Designing a minibinder against a Roseobacteraceae methyltransferase domain-containing protein

The target, a methyltransferase domain-containing protein or possibly one domain of it, has this sequence: MCHAALASLPVTEPERVLDAGCGSGAMSAALLQDLPAPPELHLLDLSPQMLAEAAARLPLETIRHQGMLGGGPLPCPPFSRILCAHVIEHCPDPLPPLQWLHEHLAPCGQLILVVSKPHWCTALLRWRWGNAAYHPEQVLGLLQQSGFINVEIRPNRKGPPSRTSCGYLARRA

The starting binder, a helical protein of 68 residues, has this one: DFDRFIREFFYEGDYESEEEWVEELVKGFDKLASEEEFKKFAKKLYKEYPDSVFGKWLKENRPDLLEN

Predicted complex (target, then binder):
């Protein structure tokens, strides 16, 4: 018998969430609609303009970090959830950033990842900026190599976005 | 500017079809870039994705760009 279930799982502290490479804050805005209580929300981006834009967009106080994935450790406890959309496409080697994300998750923490797929639209980004794009099976392998477990492929809805990007859920043990 | 257009086009665009994507991209190139930039991109894209919606659009609407 589990005594924790009898304690009515009180949520007295917010979960700690990181939006890694947050851009304008779109991933965080979407997540906030699904959470029962506001999280302790951290934003990470190289661009101070993007951090300011994301903070202005979001209806709660944010803790902002200017930096990149694969840098030094963040000066905070691990996160129960990390959001990362369209970031590893910019990395020459995607493994160090993914390992960095894994290291910043608390035990049993969840990664929500979105990565571009090969397509004529993503070829524009490669032509202009050198961005990579990955098939879902490649991302699955990279996540497993980085130590993640319970990896799930979450395709976008039908239509053009389903052809240019894909979502993934993964956990730290 | 053109880089901002590309980011908004790709990451924030809400298009119902790939044909709509092509139309919006061409408009953006016309307004914010040179014919030479469009030609360079079109030639490289057609080589890699000749049977895509954009590749077919080029064949039908701008075959002149596929000669150089």
């Amino acid at each position: 018998m589990c005594h924790a279930a009898l304690a009515s799982l009180p949520v007295t502290e917010p979960e700690r969430v990181l939006d890694a490479g947050c851009g304008s804050g779109a991933m965080s805005a979407a997540l906030l609609q699904d959470l029962p209580a506001p999280p302790e929300l951290h934003l990470l981006d190289l661009s101070p303009q993007m951090l300011a834009e994301a903070a202005a967009r979001l209806p709660l106080e944010t803790i902002r970090h200017q930096g990149m994935l694969g840098g030094g450790p963040l000066p905070c406890p691990p996160f129960s959830r990390i959001l990362c959309a369209h970031v590893i496409e910019h990395c020459p080697d995607p493994l160090p950033p993914l390992q960095w994300l894994h290291e910043h998750l608390a035990p049993c923490g969840q990664l929500i990842l979105v990565v571009s797929k090969p397509h004529w639209c993503t070829a524009l980004l490669r032509w202009r900026w050198g961005n990579a794009a990955y098939h879902p099976e490649q991302v699955l392998g990279l996540l497993q190599q980085s130590g993640f477990i319970n990896v799930e492929i979450r395709p976008n809805r039908k239509g053009p976005p389903s052809r240019t990007s894909c979502g993934y859920l993964a956990r730290r043990a | 500017d053109f880089d901002r257009f590309i980011r908004e086009f790709f990451y924030e665009g809400d298009y119902e079809s790939e044909e709509e994507w092509v139309e919006e991209l061409v408009k953006g190139f016309d307004k914010l870039a040179s014919e030479e930039e469009f030609k360079k991109f079109a030639k490289k894209l057609y080589k890699e994705y000749p049977d895509s919606v954009f590749g077919k659009w080029l064949k039908e609407n701008r075959p002149d760009l596929l000669e150089n």

The site centers on a helical stretch of the target, where Trp120, Cys121, Leu124, Leu125, Trp127 and Trp129 offer a largely nonpolar surface alongside Arg126 and Arg128. The target's His86, Ser116, His119, Pro160, Arg163 and Thr164 extend it. Every residue named here with a number above 68 is the target's, and the rest are the binder's.

All structures and binding outcomes here come from computation rather than experiment. Each step makes one change to the baseline, meaning the best design so far.

The first step changes Ile6 to Ala in the binder's first helix, where the isoleucine rests against the target's Leu124, Arg128 and Trp129. Is this variant predicted to improve on the baseline?

Prediction: No, it does worse. Alanine reaches only Trp129, and binder Leu25 also loses touch with Leu124. A methyl group is probably too small to fill this space, and Ile6 stays.

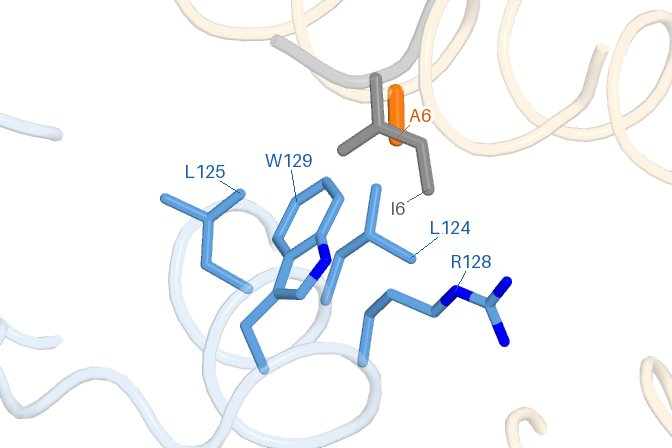
Ile6 to Ala, with the old side chain in gray, the new one in orange, and target Leu124, Leu125, Arg128 and Trp129 in blue. Dashes in these pictures mark polar contacts in a single prediction; the text goes by what most predictions agree on, which may be fewer bonds.

Leu45, in the binder's third helix, lies against target Trp120. Is modelled binding preserved, improved or reduced following Leu45 to Lys?

Prediction: Greatly reduced. The variant cannot be placed reliably on the target, so its contacts are unknown. One plausible cause is the cost of burying a charge where a nonpolar side chain meets the tryptophan. Leu45 is kept.

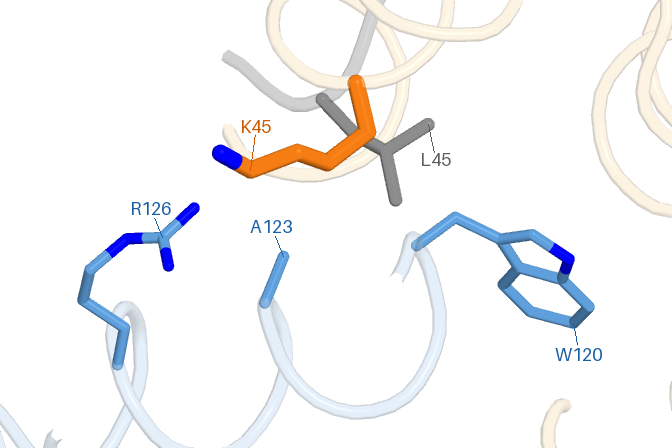
Leu45 to Lys, shown with target Trp120, Ala123 and Arg126.

Phe10, in the first helix, nestles among target Cys121, Thr122, Leu125 and Thr164. Up, down or flat: where does computed binding go after Phe10 to Ser?

Prediction: Down. Serine hydrogen bonds to the backbone of Cys121 and still touches Leu125, but Thr122 and Thr164 are lost, and binder Leu25 parts from Trp120. The new bond apparently cannot repay the loss of the ring, so the change is dropped.

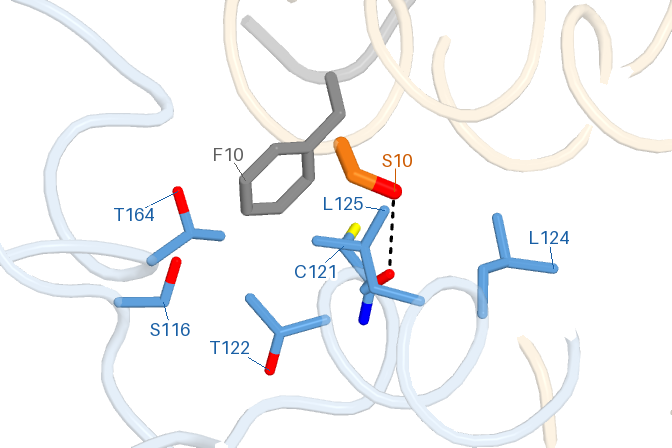
Phe10 to Ser, among target residues including Cys121, Thr122, Leu125 and Thr164.

Phe10 to Tyr adds a hydroxyl to that same ring beside the target's Cys121, Thr122, Leu125 and Thr164. What happens to predicted affinity?

Prediction: It rises, and Tyr10 joins the baseline. Tyrosine keeps the old contacts, reaches His86, and hydrogen bonds to Ser116 and the backbone of Thr164. Binder Asp3 also gains a hydrogen bond to Trp129. The likely advantage is that the ring still fills the space while carrying a polar group to partners that can use it.

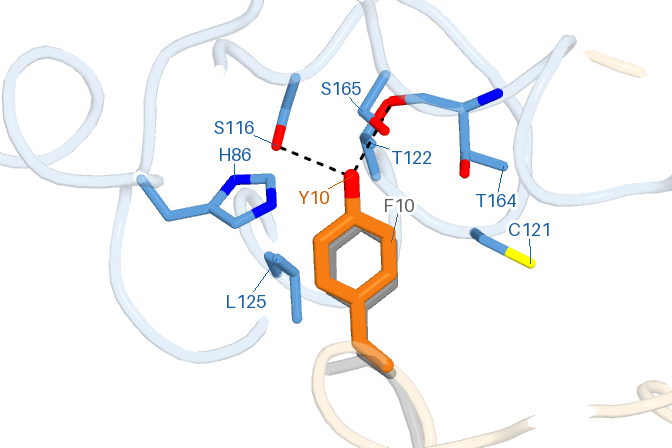
Phe10 to Tyr, among target residues including His86, Ser116, Cys121 and Thr164.

In this baseline, Phe29 of the second helix leans on target Leu124 and Trp127. Does Phe29 to Leu weaken or strengthen the binder's modelled grip?

Prediction: It weakens it. Leucine finds no consistent partner on the target. Binder Lys44 picks up Trp127, but Asp3 loses its hydrogen bond to Trp129 and Ile6 loses Arg128. The smaller side chain seems unable to span the gap, and Phe29 remains.

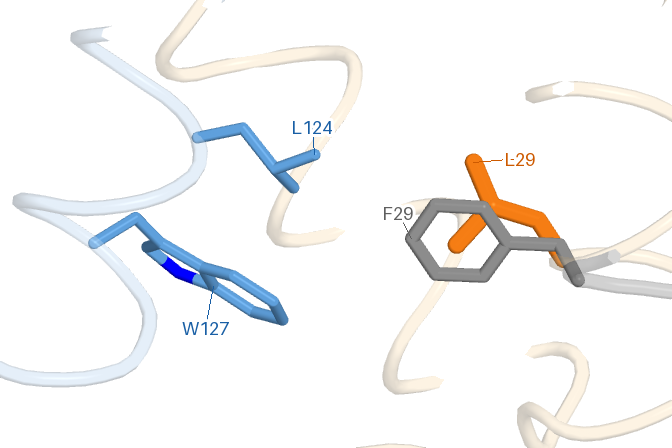
Phe29 to Leu, beside target Leu124 and Trp127.

Glu18, in the second helix, hydrogen bonds to target His119 and Trp120, touches Pro160 and forms a salt bridge with Arg163. Does Glu18 to Asp raise predicted binding?

Prediction: It doesn't; binding is about flat. The shorter acid keeps only the salt bridge, while binder Trp21 gains contact with His119. This suggests that the charge pairing matters more than the hydrogen bonds. The baseline retains Glu18.

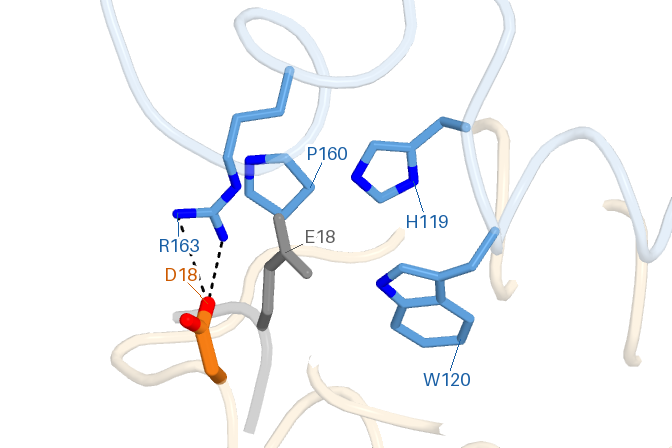
Glu18 to Asp, with target His119, Trp120, Pro160 and Arg163.

Trp21, also in the second helix, meets target Trp120, Cys121, Pro160 and Thr164. Is Trp21 to Met expected to improve on the baseline?

Prediction: Yes, it is an improvement, and Met21 is carried forward with Tyr10. Methionine holds on to Trp120, Cys121 and Pro160 and gives up Thr164. The contacts alone do not explain the gain, though a slender, flexible chain may settle here more easily than a rigid double ring.

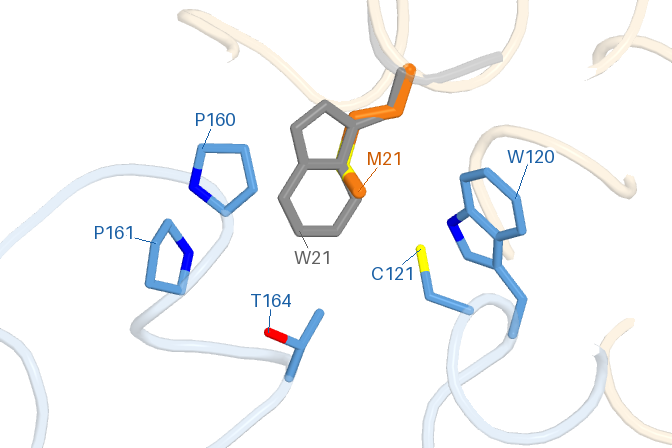
Trp21 to Met, with target Trp120, Cys121, Pro160, Pro161 and Thr164.

Back in the first helix, Ile6 still touches target Leu124, Arg128 and Trp129. Does Ile6 to Leu preserve, improve or reduce computed binding?

Prediction: It roughly preserves it. Leucine keeps Arg128 and Trp129 and trades Leu124 for Leu125, while binder Phe9 loses Leu124. Taken with the alanine result, this suggests that nonpolar bulk matters more here than exact branching. With no clear gain, Ile6 stays.

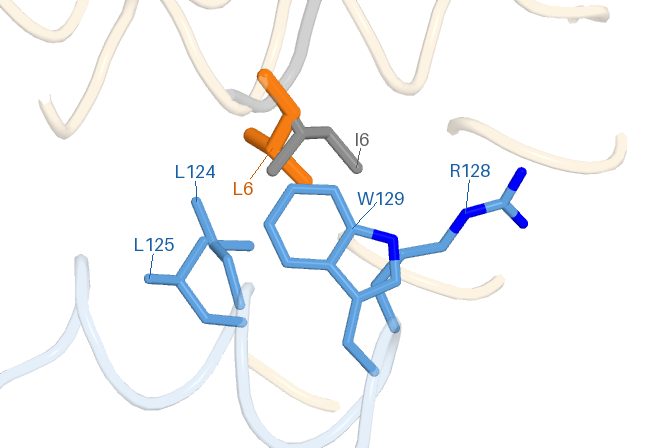
Ile6 to Leu, with target Leu124, Leu125, Arg128 and Trp129.

Glu18 to Arg puts a longer, positive side chain in place of the acid that engages target His119, Trp120, Pro160 and Arg163. Is predicted binding up, down or flat?

Prediction: Far down. The new arginine sits close to the like charge of Arg163. Binder Met21 loses Cys121 and Pro160, and Ile6 loses Arg128. Turning an attraction into a repulsion probably unsettles the surrounding interface, and the change is discarded.

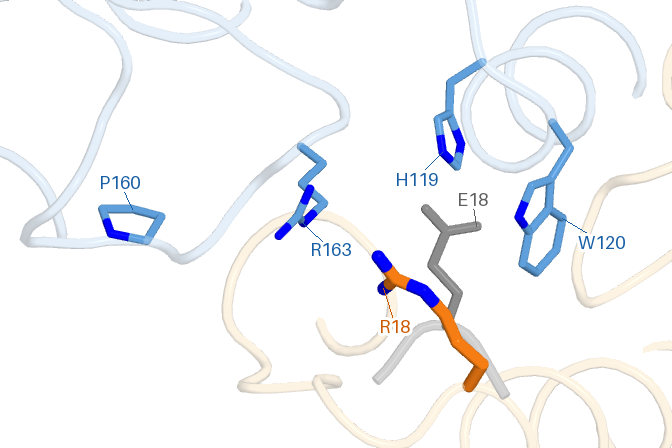
Glu18 to Arg, with target His119, Trp120, Pro160 and Arg163.

The binder's Met21 lies against target Trp120, Cys121 and Pro160. What happens to modelled affinity with Met21 to Ile?

Prediction: It falls sharply. Isoleucine touches only Trp120. Although similar in volume to methionine, it is shorter and branches next to the backbone, so it probably lacks the reach for Cys121 and Pro160. Met21 is kept.

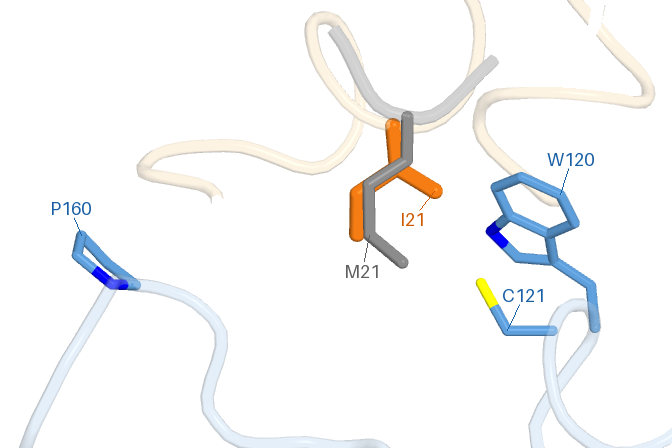
Met21 to Ile, beside target Trp120, Cys121 and Pro160.

Glu18 to Val places a small nonpolar group where the glutamate bonds with target His119, Trp120 and Arg163 and touches Pro160. Would you expect a weaker or a stronger computed grip?

Prediction: Much weaker. Valine only grazes Arg163, and binder Leu25 loses Leu124. Of the replacements tried here, only aspartate holds up, which points to negative charge as the essential feature. Glu18 remains.

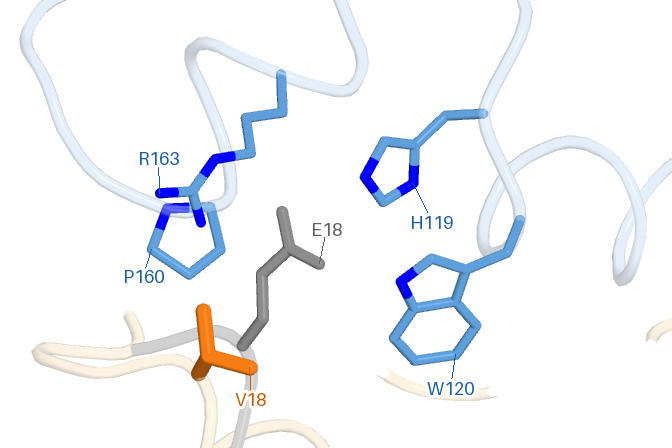
Glu18 to Val, with target His119, Trp120, Pro160 and Arg163.

Glu37, in the third helix, makes only glancing contact with target Trp127 and Arg128 in the current baseline. Does Glu37 to Trp raise predicted binding?

Prediction: It doesn't; binding stays about level. The tryptophan reaches Leu124, but binder Phe29 loses Trp127. The gain and the loss may simply cancel, and the change is not adopted.

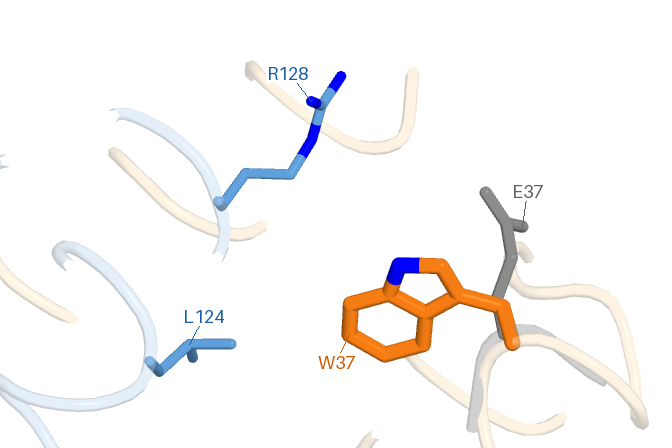
Glu37 to Trp, near target Leu124 and Arg128.

Leu25, in the second helix, sits against target Trp120 and Leu124. Is Leu25 to Tyr predicted to beat the baseline?

Prediction: No, it is a large setback. Tyrosine touches the same residues, but elsewhere Ile6 loses Arg128, Phe9 loses Leu124, and Glu18 fits less closely against Arg163. The larger ring may crowd a snug spot and push other parts of the binder out of position. Leu25 stays.

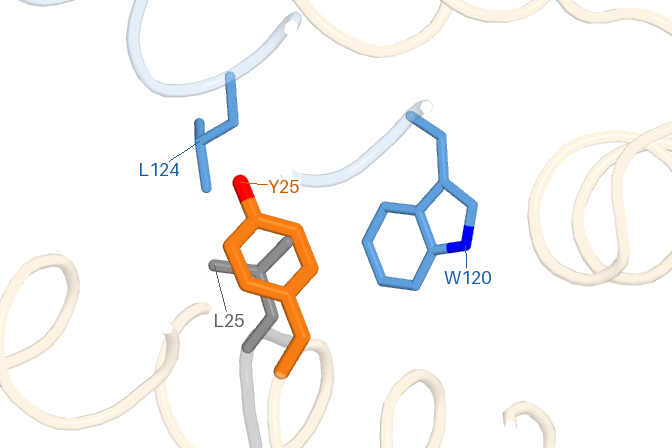
Leu25 to Tyr, beside target Trp120 and Leu124.

Ser17, in the loop leading into the second helix, just brushes target Pro160. Is modelled binding preserved, improved or reduced following Ser17 to Leu?

Prediction: Severely reduced. No dependable arrangement of the complex emerges, so contacts cannot explain the result. A serine just before a helix often caps it by hydrogen bonding to the backbone, and leucine might remove that support from the binder's own fold. Ser17 is retained.

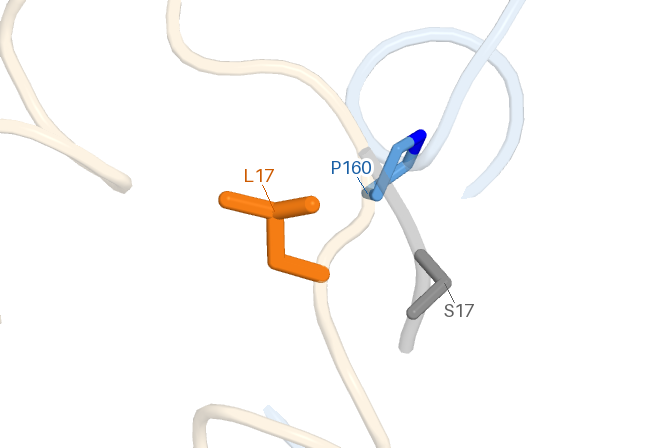
Ser17 to Leu near target Pro160, with the variant laid onto the earlier design's pose.

Tyr15, in the same loop, also lies at the fringe of target Pro160. Up, down or flat: how does computed binding move after Tyr15 to Ile?

Prediction: Down. Isoleucine skims Pro160 much as tyrosine does, yet Ile6 loses Arg128, and Phe29 loses Leu124 and Trp127. These distant losses hint that the tyrosine helps set the binder's shape or seating. The baseline keeps it.

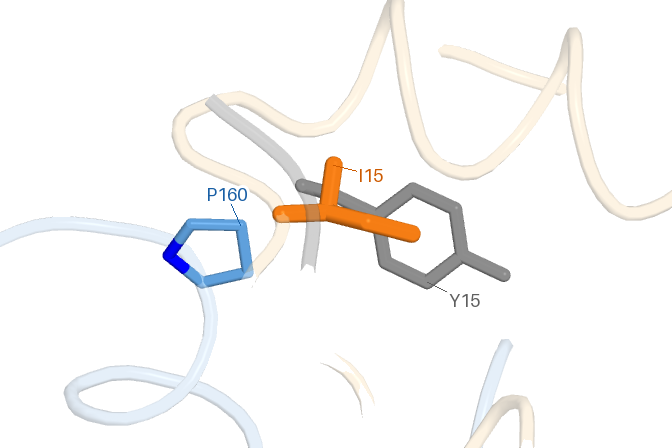
Tyr15 to Ile, near target Pro160.

Met21 to Leu offers another nonpolar side chain to the methionine's partners, target Trp120, Cys121 and Pro160. What happens to predicted affinity?

Prediction: It drops steeply, and Met21 stays. Like isoleucine, leucine touches only Trp120. Both tryptophan and methionine extend to Cys121 and Pro160, so reach appears to be what the shorter, branched residues lack.

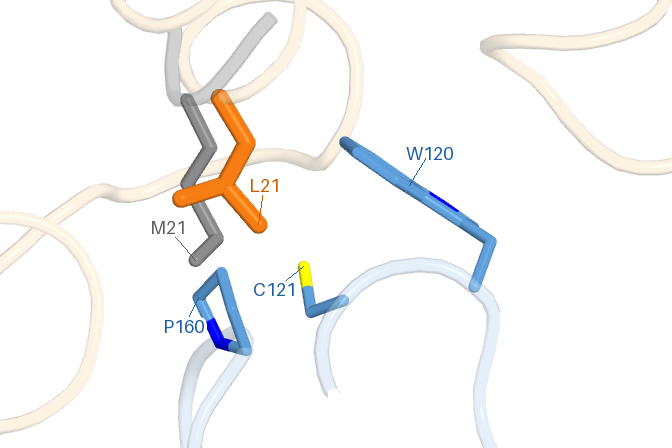
Met21 to Leu, beside target Trp120, Cys121 and Pro160.

Phe54, in the binder's fourth helix, rests on target Trp120. Does Phe54 to His weaken or strengthen the modelled grip?

Prediction: It weakens it greatly. Histidine keeps the contact and adds a hydrogen bond to Trp120, but Ile6 loses Arg128, and Phe29 loses Leu124 and Trp127. A smaller, polar ring probably suits this nonpolar cluster poorly, costing more than the bond returns. Phe54 remains.

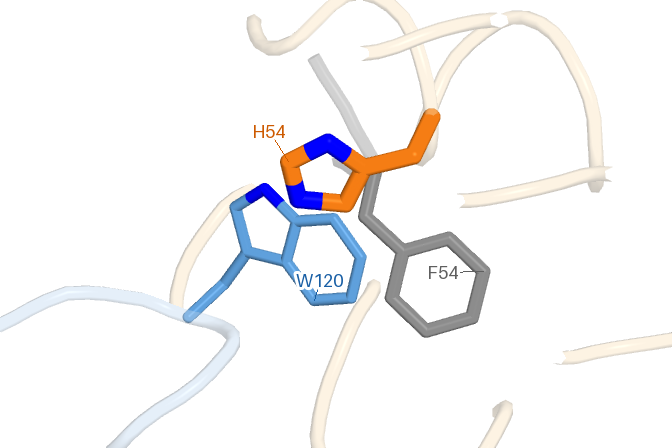
Phe54 to His, beside target Trp120.

The best design overall carries Phe10 to Tyr and Trp21 to Met. It is predicted to bind far better than the starting design, and its interface is modelled with confidence.

Its sequence is: DFDRFIREFYYEGDYESEEEMVEELVKGFDKLASEEEFKKFAKKLYKEYPDSVFGKWLKENRPDLLEN

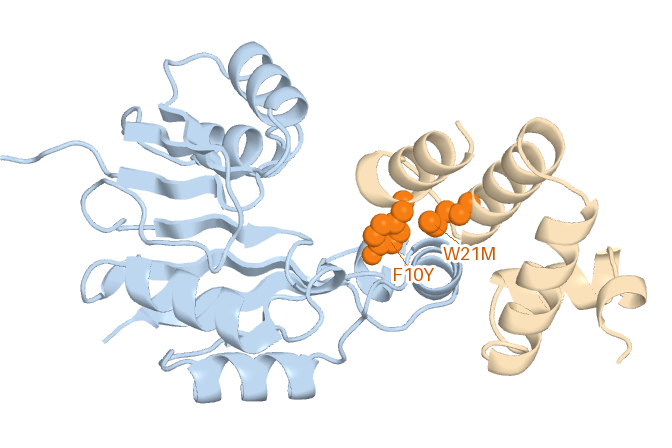
The whole final complex, with the target in pale blue, the binder in pale orange, and the changed side chains Tyr10 and Met21 as orange spheres.

For this target, the predictions favor a closely fitted nonpolar surface around its Trp120 and Leu124. On the binder, that means leucine at positions 25 and 45, phenylalanine at 29 and 54, and isoleucine or leucine at 6. Position 21 does best with a long, flexible methionine that reaches target Cys121 and Pro160. The favored polar anchors are tyrosine at 10, bonding to target Ser116 and the Thr164 backbone, and an acid at 18, paired with target Arg163.

The predictions argue against shrinking positions 6, 10 or 29, using short branched chains at 21, enlarging 25 to tyrosine, removing the negative charge at 18, or putting charged or polar groups at 45 and 54. Extra bulk at 37 brings no computed benefit, while the loop residues Tyr15 and Ser17 are best kept despite how little of the target they touch.